# Designing a minibinder against programmed cell death protein 6

An arginine flanked by hydrophobic side chains is the landmark of this largely helical site on mammalian programmed cell death protein 6. Structures and effects on binding all come from prediction, so take them as informed guesses, not measurements.

Target: MATYHYRTGTAGSAGPGPGAAASLPDQSFLWNVFQRVDKDRSGVISDSELQQALSNGTWTPFNPVTVRSIISMFDRENKAGVNFSEFTGVWKYITDWQNVFRTYDRDNSGMIDKNELKLALSGFGYRLSDQFHDILIRKFDRQGRGQIAFDDFIQGCIVLQRLTDIFRRYDTDQDGWIQVSYEQYLSMVFSIV

Starting binder: SPPTIEQIEELLRKARAMQRRVKRRIREAKEEGDKRRAYRLYLKLIRVNDAILFLEIQREMMQ

Predicted complex (target, then binder):
Amino acid sequence: MATYHYRTGTAGSAGPGPGAAASLPDQSFLWNVFQRVDKDRSGVISDSELQQALSNGTWTPFNPVTVRSIISMFDRENKAGVNFSEFTGVWKYITDWQNVFRTYDRDNSGMIDKNELKLALSGFGYRLSDQFHDILIRKFDRQGRGQIAFDDFIQGCIVLQRLTDIFRRYDTDQDGWIQVSYEQYLSMVFSIV
Amino acid sequence: SPPTIEQIEELLRKARAMQRRVKRRIREAKEEGDKRRAYRLYLKLIRVNDAILFLEIQREMMQ
């Protein structure tokens, strides 16, 4: 049996998430935004329509993997898009992440550096090594600047949350440590696939 | 005991093979006009990519 040091998910850790800080604006505002984004007027916003409506602050296209991940969170009908009701959830989710990101993007550059990332993840309850933060930046920084733009930050947090949820299934004590056999480790990895 | 580098590399090879297969199946579903199947396969691709990333991080942390 092998013991794995799961450095996120200490007891009481929430994992990455924007919280519930933002209130929803009134429905007529959200309906007007929905109609502008739903360019083909199908009643369903596609991944390409949502991508076109979003900005990462860097003059590059919004991370398409992030767009698809967000849509998959709110698409209850497996239609590869969101209707108006689901879109209100998408809007709040993105807005809440924008507020979190702005807290750490102190120079308003549209990018956060390693130290700001460490502060953000620590605020989510993670206790991660310096090496882990370097790896995160290397894996998620599509701009190649050693910093993370808004869309790539969301993507990193989404993936961390998904992996954290997998590990929590095996952390019965909720202490942030798991002890698994090699066979359970394989099962854990392939439960993702 | 923890997995060895060699075991991680074997798991990576298997996960990357699955990734290629899922990508091919997505293309086939799109060519057939089967949008619902393409979307279900896309959701599986997300999970395969998570497994690959997890394994890559584990490999780097062991070096």

That arginine is the target's R162. The 63-residue binder has two helices, the second making most of the contacts. Each round is judged against the reference, the best design so far.

## Round 1: L55I+E60Y

This variant is predicted to bind less strongly than the reference. Originally, L55 rests on target V189, while E60 forms salt bridges with target R138 and K139. The variant docks differently, with I55 against target W59 and Y60 among target D26, F29 and W91. Losing the acid could have loosened the original pose.

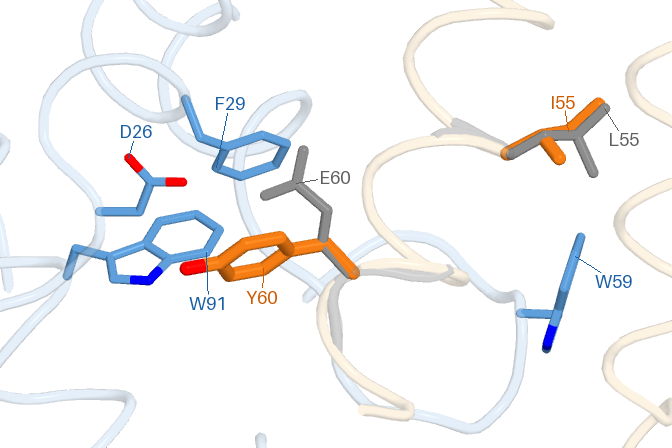
E60Y and L55I near target D26, F29, W59 and W91, with the old binder laid onto the new pose (old side chains gray, new orange, target blue). In every panel, a dashed line is a polar contact in that particular model; the description keeps to bonds found in a majority of the models.

## Round 2: S1V+I8T+L11F

Computed binding deteriorates. At the N-terminus, V1 loses the backbone hydrogen bond to target M1. In helix 1, T8 gives up a faint contact with target Y185, and F11 meets target Y182 and L186 where leucine met L186 and F190. Any of these losses might matter.

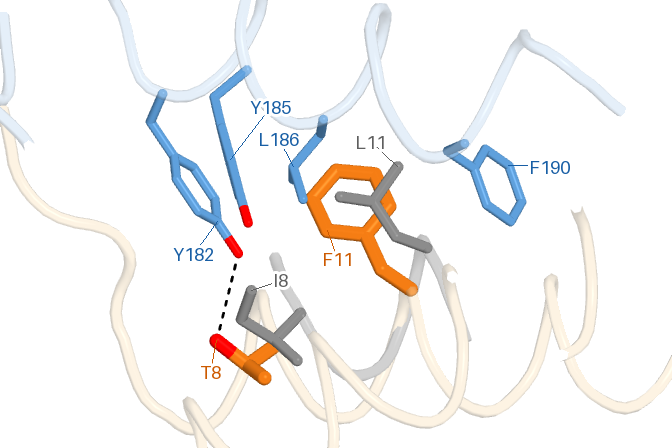
L11F and I8T beside target Y182, Y185, L186 and F190.

## Round 3: P3S+R47K

This pair is likely very detrimental to binding. In the reference, P3 lies against target Y182 and Y185, and R47 in helix 2 hydrogen-bonds to the backbone of target I192. The variant cannot be placed reliably. Proline suits aromatic faces better than serine does, but the substitutions cannot be separated.

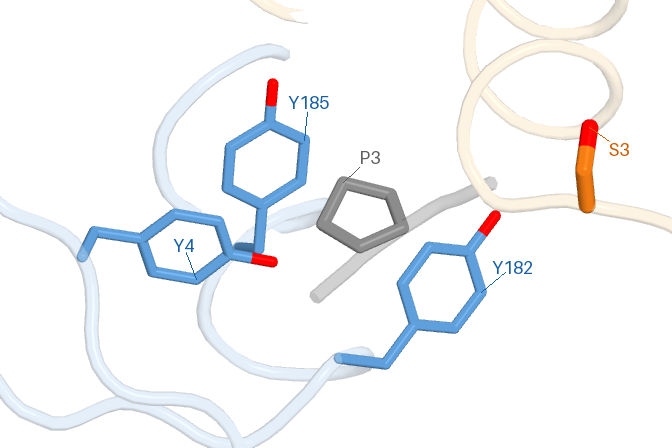
P3S near target Y4, Y182 and Y185, with the variant laid onto the earlier pose.

## Round 4: Q7L+L11M+L43Y

These substitutions compromise predicted affinity. Q7 and L11 normally meet target Y182, L186 and F190, while L43 in helix 2 only grazes target S72 and N78. The variant's placement is too uncertain to explain the loss.

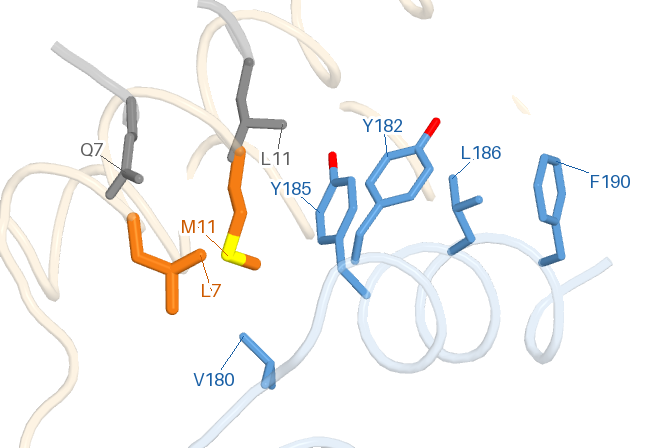
L11M and Q7L near target V180, Y182, Y185, L186 and F190.

## Round 5: P2F+E60Y

Modelled affinity comes out much lower. The substitutions replace a proline against target A2 and, again, the glutamate paired with target R138 and K139. No dependable pose emerges, though a second loss involving E60Y casts suspicion on it.

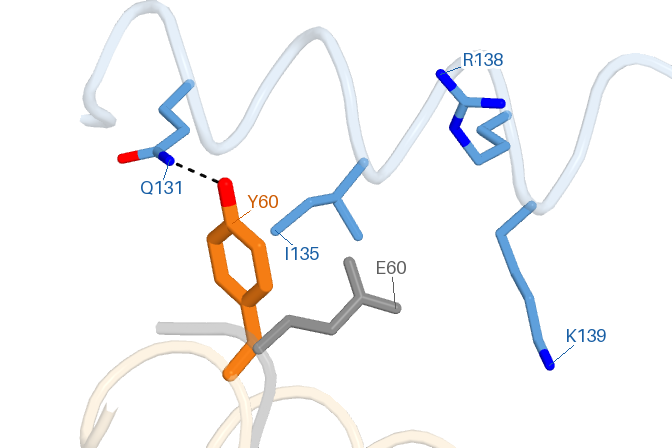
E60Y near target Q131, I135, R138 and K139.

## Round 6: A15F+K35R+D50E

This set is predicted to enhance affinity greatly. A15 had no stable contact, whereas F15 reaches from helix 1 to target V189, F190 and V193. E50 keeps the aspartate's salt bridge to target R162, and its longer chain also lies along that arginine and target V159. Position 35 stays unengaged, and R47 lets go of target I192.

Extra hydrophobic burial and a better-fitting acid are both plausible causes. All three substitutions enter the new reference.

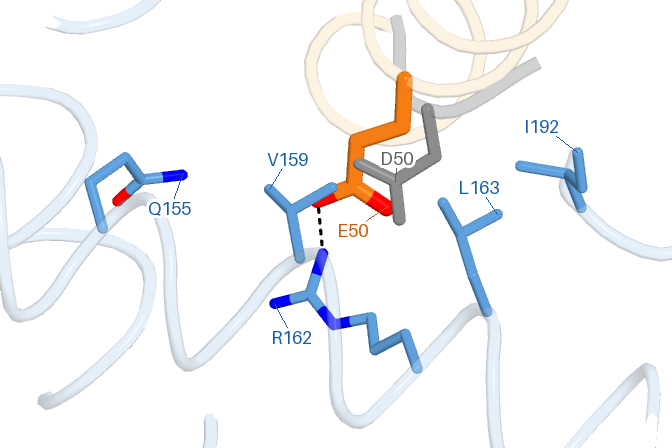
D50E among target Q155, V159, R162, L163 and I192.

## Round 7: R36S+Y39L+E60L

The variant is expected to bind far less strongly. S36, like the arginine, only brushes the target loop around N78. L39 touches target R68 and A80 but loses the tyrosine's contacts with D75 and N78. L60 still meets target I135 but cannot pair with R138, and binder R47 now approaches the like-charged target R162. Poorer electrostatics may contribute.

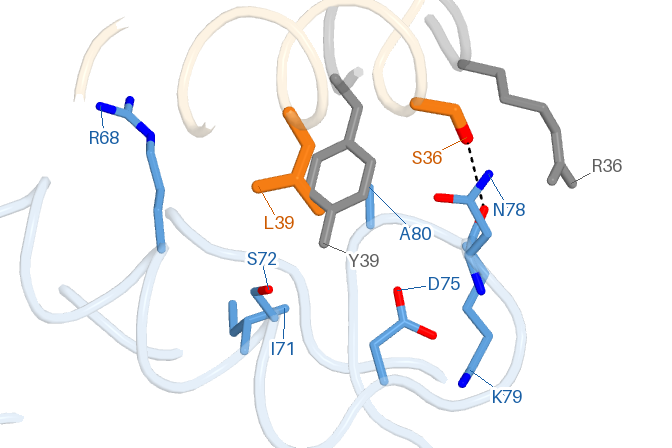
Y39L and R36S near target R68, I71, S72, D75 and the N78–A80 loop.

## Round 8: I46Q+I57V

Predicted binding holds about steady. Midway along helix 2, Q46 keeps the contact with target V65 and adds a hydrogen bond to target S69. V57 still reaches target F132 and I135. Binder Y39, however, loses its hydrogen bond to target D75, so gains and losses may cancel. The reference stands.

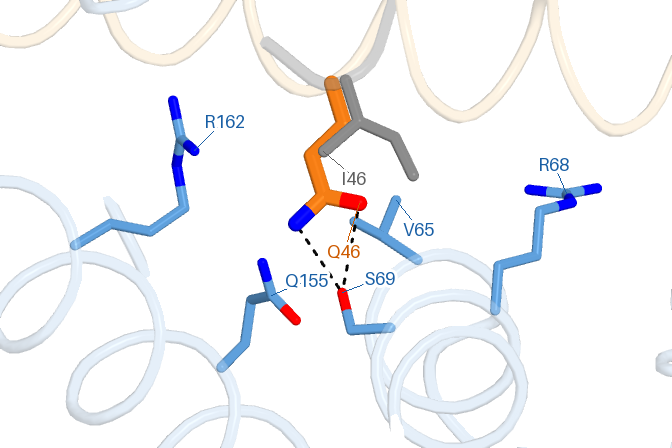
I46Q near target V65, R68, S69, Q155 and R162.

## Round 9: E6A+I46Q+F54V

These substitutions are likely about neutral for binding. Position 6 stays off the interface, and Q46 again finds target S69. V54 retains target L163 and I192 but loses F167, Y185 and V189. The ring seems surprisingly dispensable, unless other gains mask its loss. Nothing is carried forward.

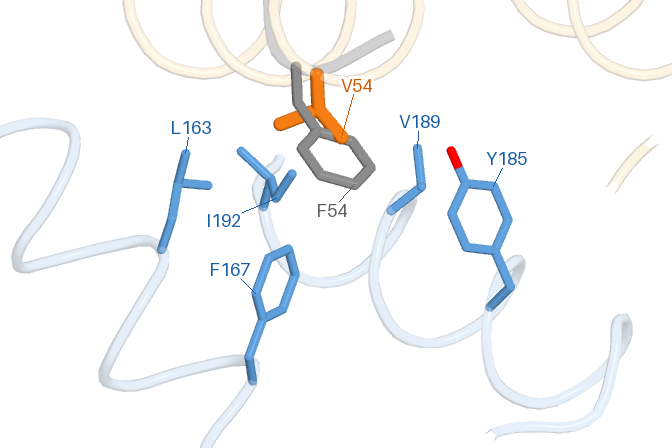
F54V among target L163, F167, Y185, V189 and I192.

## Round 10: K44M+E50L

Predicted affinity is severely compromised. M44 only skims target V193, where the lysine made firm contact. L50 keeps target V159 and R162 and adds L163 and I192, but the salt bridge is gone. I infer that extra hydrophobic contact is poor compensation for leaving R162 without its partner, although K44M may contribute.

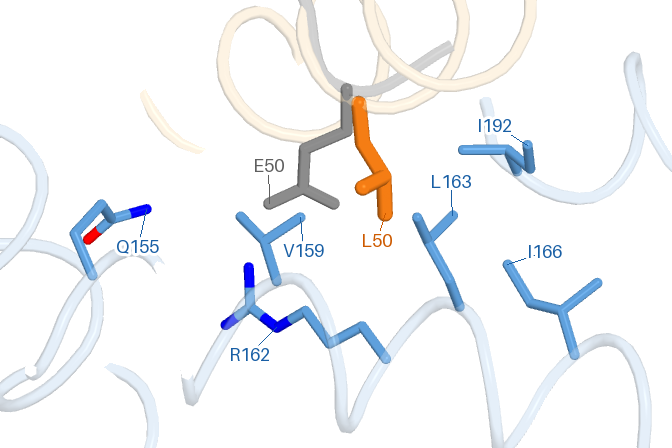
E50L among target Q155, V159, R162, L163, I166 and I192.

## Round 11: Y39F+I46Q

Modelled affinity comes out higher. Without its hydroxyl, residue 39 gives up target D75 and N78 and settles against D47, R68, I71 and A80. Q46 again hydrogen-bonds to target S69, and binder R35 engages the backbone of target K79 and A80.

Since I46Q appeared in two neutral variants, a better-seated ring is a tempting explanation, but Y39F is not tested alone. Both substitutions join the reference.

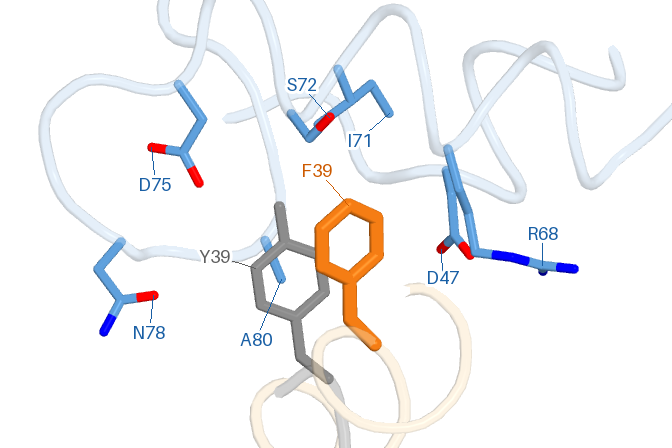
Y39F near target D47, R68, I71, S72, D75, N78 and A80.

## Round 12: E32A+L53F+F54V

This set is predicted roughly to preserve affinity. Position 32 makes no lasting contact either way. F53 keeps target K139 and F140 and extends to V159 and L163, perhaps offsetting V54's loss of F167, Y185 and V189. Binder Q58 also loses target Y185. The reference is unchanged.

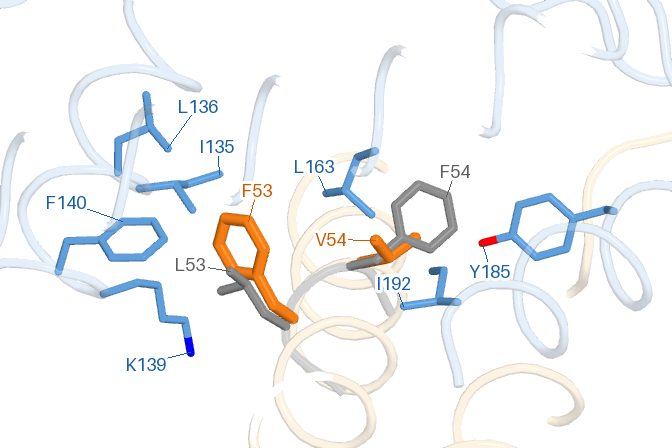
F54V and L53F near target I135, L136, K139, F140, L163, Y185 and I192.

## Round 13: K14Y+E28R+Y42H

The variant is expected to bind about as strongly as the reference. Y14 adds a contact with target F190, position 28 remains unengaged, and H42 lies against target R68 as the tyrosine did. Either ring seems acceptable there, and none of these substitutions is kept.

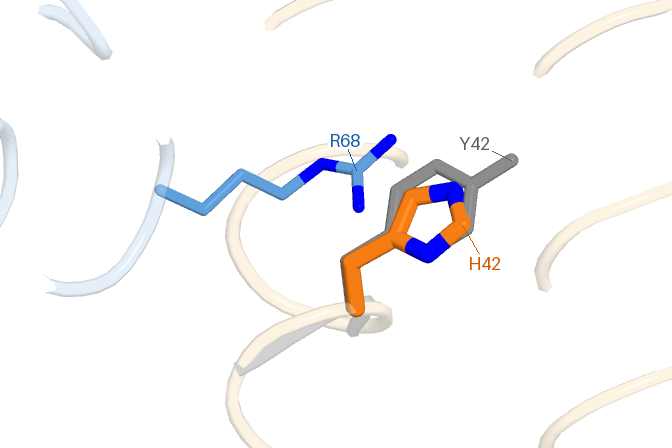
Y42H beside target R68.

## Round 14: F15W+R36K

Computed binding deteriorates sharply. In the reference, F15 covers target V189, F190 and V193, and R36 leans on target K79. Tryptophan may be too bulky for that patch, but without a trustworthy pose I cannot rule out R36K.

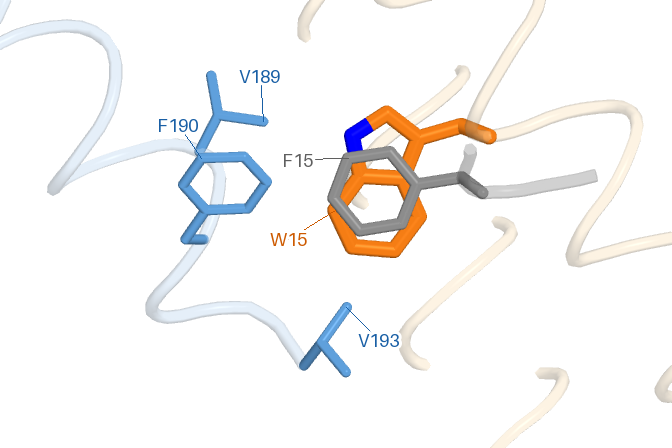
F15W near target V189, F190 and V193.

## Round 15: F39P+E50M+Q58P

This combination is likely very detrimental to binding. It removes the ring beside target R68 and I71, the acid facing target R162, and Q58's hydrogen bonds to target Y4 and Y185. No reliable pose is found, and two prolines could well disrupt helix 2 itself.

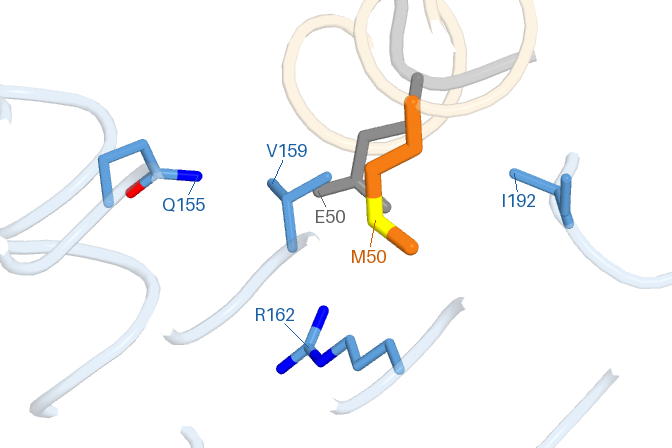
E50M near target Q155, V159, R162 and I192.

## The final design

The best design is that of round 11, carrying A15F+K35R+D50E+Y39F+I46Q. It is predicted to bind far better than the start, with a confidently modelled interface.

Final binder: SPPTIEQIEELLRKFRAMQRRVKRRIREAKEEGDRRRAFRLYLKLQRVNEAILFLEIQREMMQ

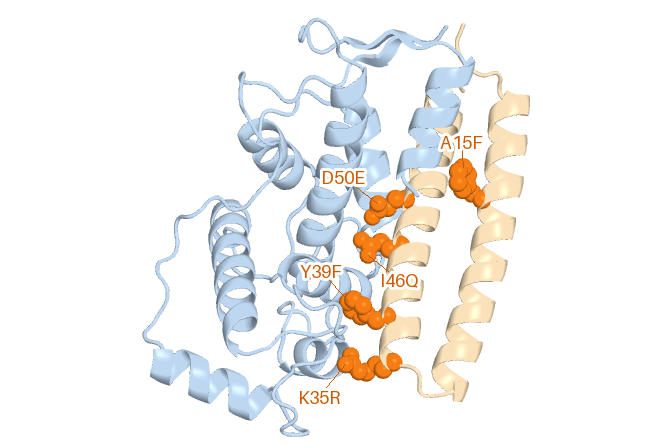
The final complex, target pale blue and binder pale orange, with side chains that differ from the start as orange spheres.

## What this target wants

The predictions favor hydrophobic cover for the target's Y182–V193 stretch, supplied by binder P3, L11, F15, residue 54 and L55. Along helix 2, they favor glutamates at 50 and 60 facing target R162 and R138, phenylalanine at 39 against target R68 and I71, and glutamine at 46 beside target S69. Binder positions 42, 53, 54 and 57 appear to tolerate modest changes in size.

Every round changes several residues, so the warnings are provisional: avoid uncharged replacements at 50 or 60, tryptophan at 15, disturbing the N-terminal prolines, and putting proline into helix 2.